Tuning a nanobody against a Clan AA aspartic protease

The starting design is a 124-residue nanobody (VHH) that sits across a short helix and the neighbouring strands of a Clan AA aspartic protease from a Chloroflexota bacterium. Nothing here is measured: both the structures and the effects of the changes are computed predictions.

Target sequence: MVREDSVMGIFSVEISIGDIERRQWVDLSATVDTGGFMMSIPGSLLQAIEVTPTFTENVRMADGRTRTLDVGHVWLKLNGREVITYVAFNDDYTTPLLGSLALETLRMYVDPVEQRLLPMDSIPL

Starting nanobody: QVQLVESGGGLVQAGDSLTLSCAASGRTSSIVLMGWFRQHPGKEREFVASIGARNGATYYADSVKGRFTISRDDVKNMVYLQMNSLKPEDTAVYYCAALGPGSRTTPDSIYAYWGQGTQVTVSS

Predicted complex (target, then binder):
Amino acid sequence: MVREDSVMGIFSVEISIGDIERRQWVDLSATVDTGGFMMSIPGSLLQAIEVTPTFTENVRMADGRTRTLDVGHVWLKLNGREVITYVAFNDDYTTPLLGSLALETLRMYVDPVEQRLLPMDSIPL
Amino acid sequence: QVQLVESGGGLVQAGDSLTLSCAASGRTSSIVLMGWFRQHPGKEREFVASIGARNGATYYADSVKGRFTISRDDVKNMVYLQMNSLKPEDTAVYYCAALGPGSRTTPDSIYAYWGQGTQVTVSS
């Protein structure tokens, strides 16, 4: 498959998503997509664990069209790190995506050669 | 582990109604989300409807909104899909699916548990 504007190393990681009050957690496989900004999850799952959208964003799809998506907040666990980050409510049959905002909030980056996430152990101020 | 068994499929005429049932067994208390998918001949599976196992929140594909209703009975561990105003284009194998804690998703879906499917055929 030829990936337009993609970087090498698109791969999947195991994550856990939780509601803000930490009452419900779901384990998922998510595709790392550094070409995307915001993490996105099927809206049906987010609603089922009581994640409430708080605002909307206009997003540019790969085909150039603009869509408006609901956005909310979740706890995200990955590789022993846990942060609150934004999540877009995506179509219900789509694969969970982990975008650059979530990776930066987790202080992780992509190793495209080994297709894995590495920690940022030195934080610039 | 969760096992899902669909029933209620069959041959009906356009305009008829039909109710599909999905019986869940095993560790059903850990289910977070239940859903229905369908697969038309020669096509990939597509989402139909879902319901949250705790809060009952429902979600529908645009193609069935207003015609189909998903519901559940927690005492019986059953999920239902009421299909009204059926059209020949609704002809498909319908699958029940579930997601729960400890599930592992496939690359193409968040749902880890699937039933065997039930055929719905709508003749014109």

Numbering runs sequentially along each chain and follows no antibody scheme. Leu33 in CDR1 rests on Ser44 and Leu45 of the target helix, and framework Phe47 lies against target Asp92 and Tyr93. In CDR2, Arg54 hydrogen bonds to target Gln24, Asn55 bonds to the backbone of target Gln47, and Tyr59 covers target Ser44, Gln47 and Asp92.

CDR3 places Leu99 and Ile110 on a nonpolar patch around target Leu45. Its Arg104 forms a salt bridge with target Glu14, while Thr105 and the backbone of Pro107 hydrogen bond to target Ser29 and Thr95, respectively. Each variant is built on and compared with the reference, meaning the best design so far.

1. The pair p.Gly52Leu and p.Thr105Val is predicted to be strongly deleterious. In the reference, Gly52 just grazes target Ala48, and Thr105 bonds to the backbone of target Ser29. Leucine adds bulk close to the helix, while valine keeps threonine's shape but lacks its hydroxyl. Either could hurt, but the variant has no reliable pose in which to check.

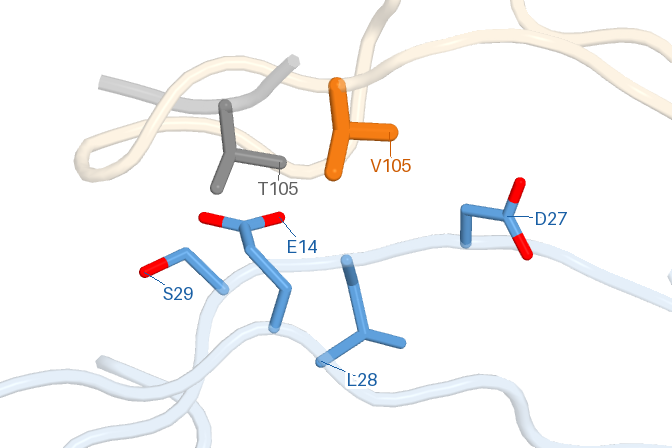
The p.Thr105Val change near target Glu14, Leu28 and Ser29, with the old side chain gray, the new one orange and target residues blue. Only one of the repeated predictions is pictured each time, with dashes for its possible hydrogen bonds; the description keeps to bonds found in a majority of the models.

2. On its own, p.Ala57Ile is predicted to be deleterious. Ala57 in CDR2 makes only light contact with target Gln47, and with isoleucine the complex is no longer modelled with confidence. A larger, branched side chain probably does not fit here, so alanine stays.

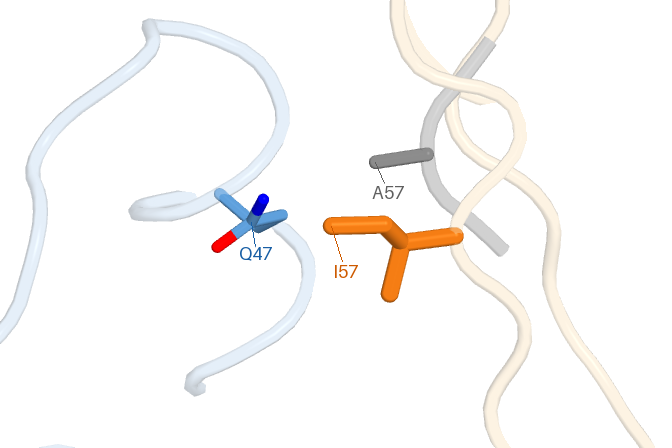
The p.Ala57Ile change beside target Gln47.

3. With p.Val32Phe, p.Ser50Thr and p.Leu99Val, predicted affinity decreases sharply. Val32 skims target Val26, Leu45, Ala48 and Ile49, Ser50 brushes target Ser44, and Leu99 rests on target Val26 and Leu45. The variant finds no dependable placement. Enlarging two side chains and shortening a third may spoil the fit around the helix, though the effects cannot be separated.

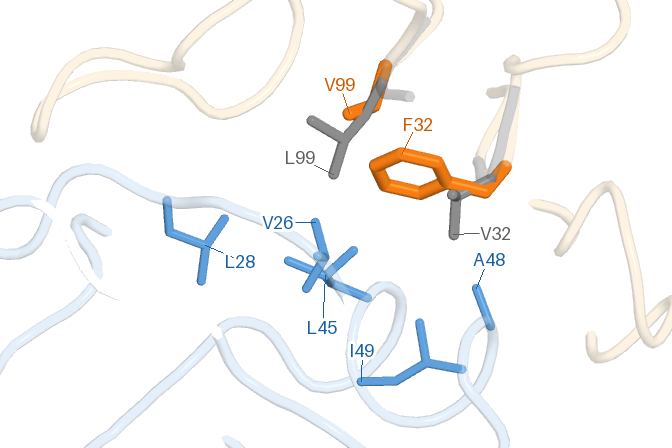
The p.Val32Phe and p.Leu99Val changes among target Val26, Leu28, Leu45, Ala48 and Ile49.

4. Combining p.Ile110Val with p.Tyr111Val is predicted to be very damaging. Ile110 nestles among target Leu28, Pro42, Leu45 and Pro96, whereas Tyr111 only just reaches target Ser44. The new binding mode is uncertain. Valine, one carbon shorter than isoleucine, may underfill that hydrophobic patch, and losing the aromatic ring could also unsettle CDR3.

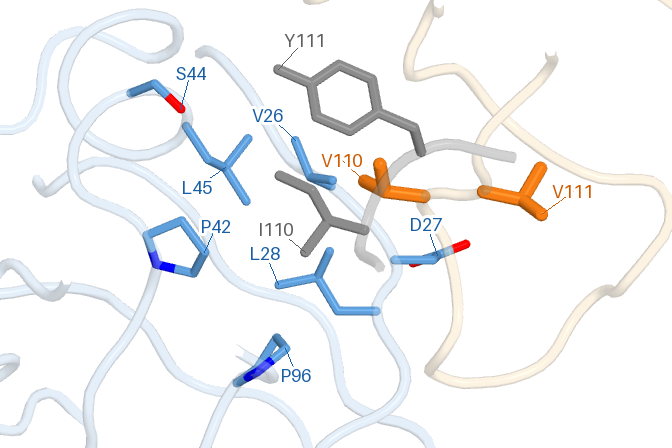
The p.Ile110Val and p.Tyr111Val changes, overlaid on the reference pose, with target Leu28, Pro42, Ser44, Leu45 and Pro96.

5. The set p.Gly52Pro, p.Arg54Tyr and p.Arg104Met is predicted to be highly deleterious. Methionine cannot keep the salt bridge from Arg104 to target Glu14, tyrosine may not reproduce the bond from Arg54 to target Gln24, and proline constrains the CDR2 backbone beside target Ala48. With no trustworthy pose, all three remain suspects.

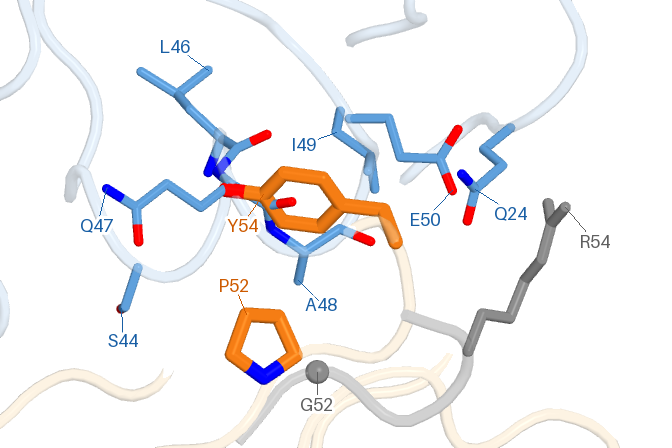
The p.Arg54Tyr and p.Gly52Pro changes, overlaid on the reference pose, with target Gln24, Gln47, Ala48 and Glu50.

6. For p.Ser50Leu, p.Thr58Gln and p.Leu99Tyr, predicted affinity decreases steeply. Ser50 and Thr58 lightly touch target Ser44 and Gln47, respectively, and Leu99 already meets target Val26 and Leu45. Every replacement is larger, so crowding is a plausible reason why no convincing complex emerges.

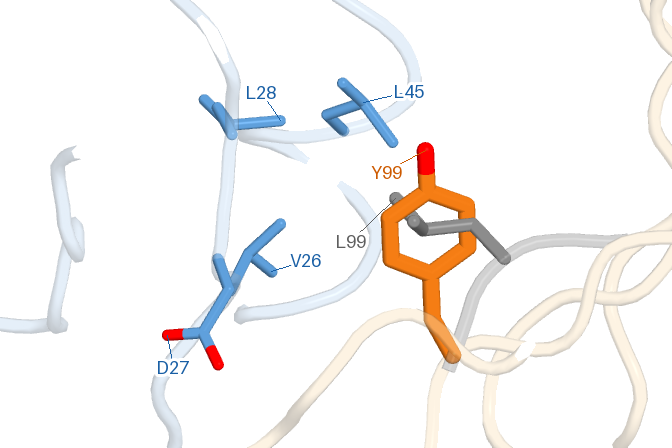
The p.Leu99Tyr change with target Val26, Asp27, Leu28 and Leu45.

7. Together, p.Ser103His, p.Asp108Glu and p.Ile110Val are predicted to be severely damaging. Ser103 has no consistent partner and Asp108 only skirts target Tyr93 and Thr95, leaving Ile110 as the one well-packed residue changed. As in variant 4, valine there coincides with an unreliable pose. That points toward a need for isoleucine, although neither variant isolates it.

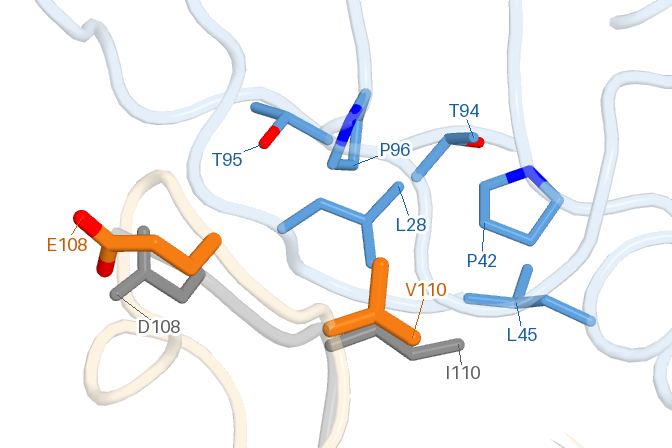
The p.Ile110Val and p.Asp108Glu changes with target Leu28, Pro42, Leu45, Thr95 and Pro96.

8. A variant carrying p.Gly102Ala, p.Asp108Arg and p.Tyr111Gln is predicted to be strongly deleterious. Gly102 makes no lasting contact, Asp108 is at the fringe of target Tyr93 and Thr95, and Tyr111 at that of target Ser44. These slight contacts do not explain why the pose becomes uncertain. The charge reversal or the lost ring may alter how CDR3 folds.

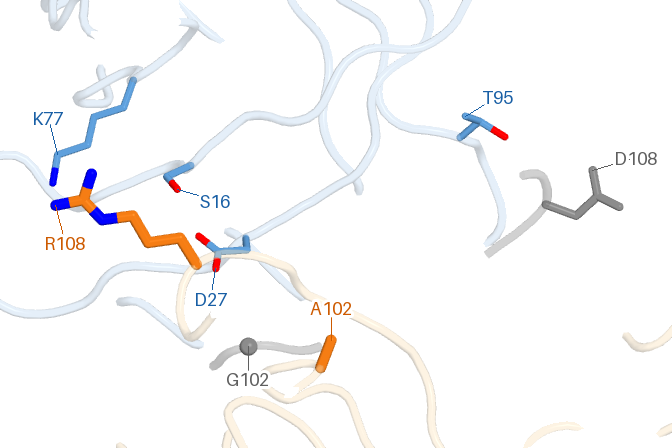
The p.Asp108Arg and p.Gly102Ala changes, overlaid on the reference pose, with target Ser16, Asp27, Lys77 and Thr95.

9. The single change p.Tyr59His is predicted to be neutral. Like tyrosine, histidine lies against target Ser44 and Gln47, and it adds hydrogen bonds to target Gln47 and Asp92 while giving up the packing on the latter. The exchange seems to balance out, and the starting design remains the reference.

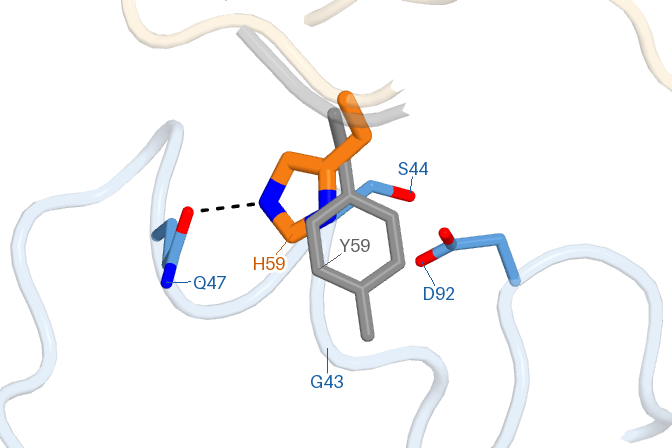
The p.Tyr59His change with target Ser44, Gln47 and Asp92.

10. With p.Tyr59Thr and p.Gly100Ala, predicted affinity increases greatly. Thr59 trades the ring's broad contact with target Ser44, Gln47 and Asp92 for a hydrogen bond to Gln47. Binder position 100 has no stable contact before or after. A small hydroxyl side chain may suit this polar surface, and alanine may stiffen CDR3, but neither can be credited alone. Both changes enter the reference.

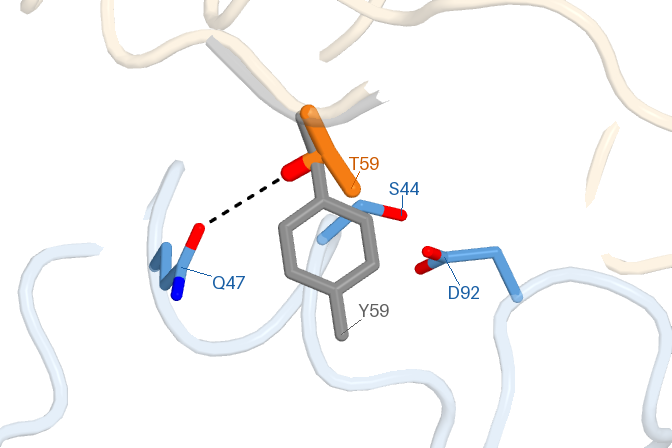
The p.Tyr59Thr change with target Ser44, Gln47 and Asp92.

11. Adding p.Gly52Ser and p.Thr105Gly is predicted to be very damaging. In the current reference, Gly52 still grazes target Ala48, and Thr105 only brushes target Leu28 and Ser29. The variant cannot be placed reliably. Even serine may be too much at position 52, or the new glycine may loosen CDR3.

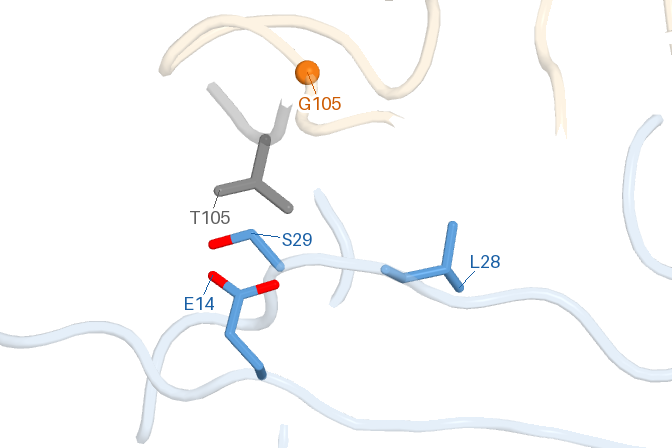
The p.Thr105Gly change, overlaid on the reference pose, with target Glu14, Leu28 and Ser29.

12. By itself, p.Pro101Arg is predicted to be beneficial. Both residues make only glancing contact with target Trp25, so the contacts do not account for the gain. Replacing proline frees the backbone and restores an amide NH, which might help CDR3 settle beside the target strand. This variant becomes the reference.

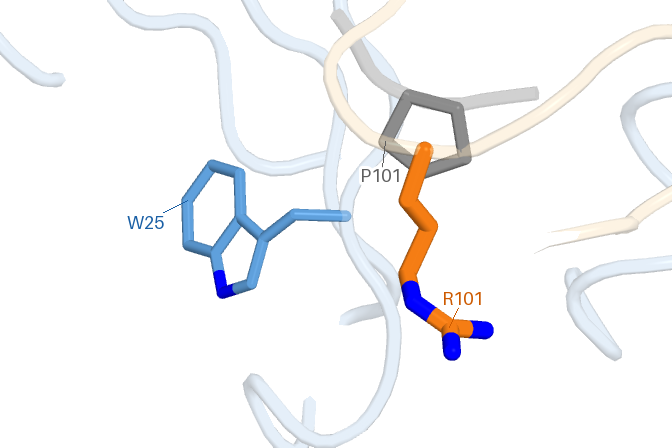
The p.Pro101Arg change beside target Trp25.

13. When p.Leu33Gln, p.Gly102Lys and p.Ser109Gln are combined, predicted affinity decreases markedly. Leu33 covers target Ser44, Leu45 and Ala48, whereas Gln33 engages only Ser44, gaining hydrogen bonds there. Binder Ile110 also loses its hold on target Leu45. Lys102 just reaches target Asp27, and Gln109 drops serine's faint contact with target Thr95. Elsewhere, Arg101 gains a backbone bond to target Asp27 and Pro107 settles on target Ser29. Lost hydrophobic packing likely outweighs these additions, and nothing is kept.

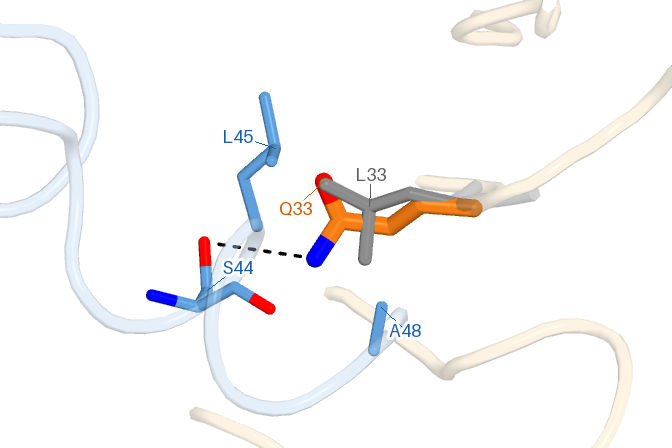
The p.Leu33Gln change with target Ser44, Leu45 and Ala48.

14. The combination p.Leu99Thr, p.Gly102Arg and p.Thr106Ser is predicted to be advantageous. Leu99's packing on target Leu45 fades to a light touch with threonine, and binder Val32 no longer rests on target Val26. Arg102 now grazes target Asp27, and Ser106 brushes target Ser29 as threonine does. Meanwhile, Arg101 gains a backbone-to-backbone hydrogen bond with target Asp27. That bond also appears in variant 13, so a long basic residue at 102 may encourage it, though no change is isolated. All three are carried forward.

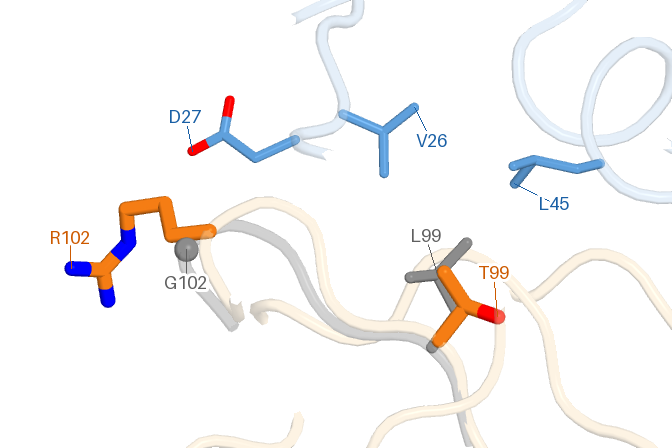
The p.Leu99Thr and p.Gly102Arg changes with target Val26, Asp27 and Leu45.

15. Introducing p.Leu33Pro is predicted to be strongly deleterious. Leucine spans target Ser44, Leu45 and Ala48, and with proline no credible pose remains. Proline probably cannot reach across this helix face and may distort the nanobody backbone as well. Because the change comes alone, it strengthens the suspicion about position 33 from variant 13.

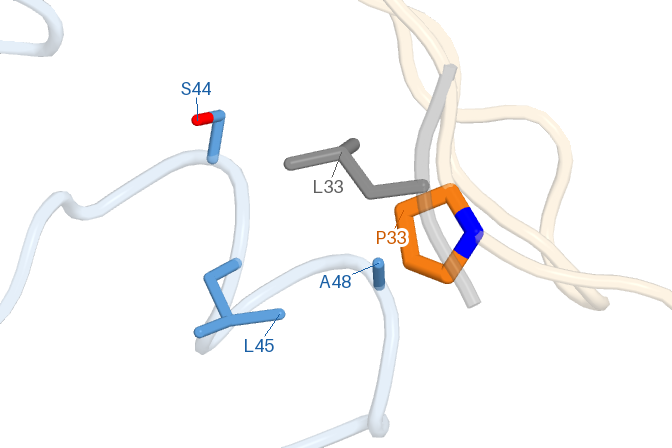
The p.Leu33Pro change, overlaid on the reference pose, with target Ser44, Leu45 and Ala48.

16. The pair p.Arg101Lys and p.Arg104His is predicted to be tolerated, with no clear gain. Lys101 keeps the bond to target Asp27, as expected of a main-chain interaction. Arg104 no longer holds its initial salt bridge in this reference, and histidine likewise finds no regular partner. Binder Arg54 picks up packing on target Gln24, but the reference is unchanged.

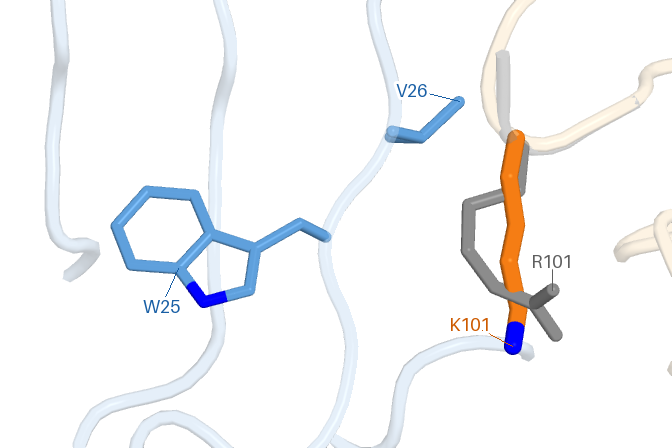
The p.Arg101Lys change with target Trp25 and Val26.

17. With p.Arg102Lys, predicted affinity stays about level. Both side chains are long and positive, and both make only marginal contact with target Asp27, which suggests that arginine's guanidinium group is not specifically needed. The reference keeps Arg102.

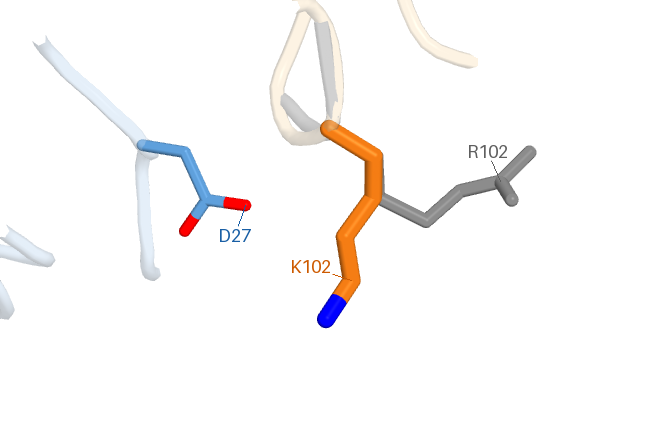
The p.Arg102Lys change beside target Asp27.

18. The lone change p.Gly52Asn is predicted to be highly damaging. Asparagine presses on target Ala48, which glycine only grazes, and binder Asn55 and Thr59 both lose their hydrogen bonds to target Gln47. Arg54 gains packing and a salt bridge with target Glu50, and Phe47 meets target Tyr93, but these do not compensate. The added side chain seems to push CDR2 out of position, consistent with the variants carrying leucine, proline or serine here.

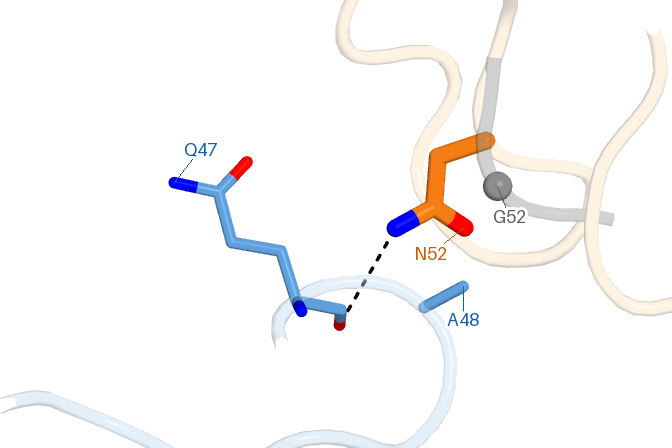
The p.Gly52Asn change with target Gln47 and Ala48.

The best design overall is variant 14, which carries p.Tyr59Thr, p.Leu99Thr, p.Gly100Ala, p.Pro101Arg, p.Gly102Arg and p.Thr106Ser. Its predicted affinity is far above that of the start, and its interface is modelled with confidence.

Final nanobody: QVQLVESGGGLVQAGDSLTLSCAASGRTSSIVLMGWFRQHPGKEREFVASIGARNGATTYADSVKGRFTISRDDVKNMVYLQMNSLKPEDTAVYYCAATARRSRTSPDSIYAYWGQGTQVTVSS

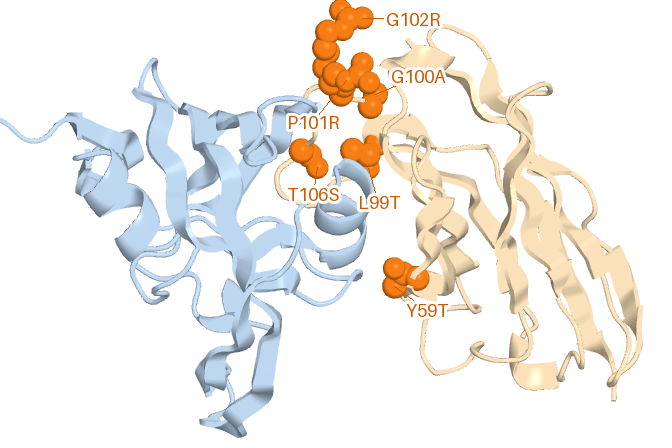
The whole final complex, with the target pale blue, the nanobody pale orange and the side chains that differ from the start as orange spheres.

Against this target, the predictions favor a binder with two aliphatic anchors: Leu33 on target Ser44, Leu45 and Ala48, and Ile110 among target Leu28, Pro42, Leu45 and Pro96. Beside them they favor a compact CDR2, with glycine at 52, alanine at 57, and the small polar Asn55 and Thr59 hydrogen bonding to target Gln47. Phe47 on target Asp92 and Pro107 on target Ser12 add further packing.

Along the target strand, they favor backbone hydrogen bonds, from binder position 101 to target Asp27 and from Thr105 to target Ser29. Arginine and lysine serve about equally at 101 and 102. Threonine at 99, alanine at 100 and serine at 106 are supported only in combination with other changes, as is Thr59.

The predictions argue against adding a side chain at 52, bulk at 57 or proline at 33. Less directly, they also disfavor a polar residue at 33 and a shorter one at 110. Extra hydrogen bonds or salt bridges appear to be a poor trade when they cost the packing on target Leu45 or the bonds to target Gln47.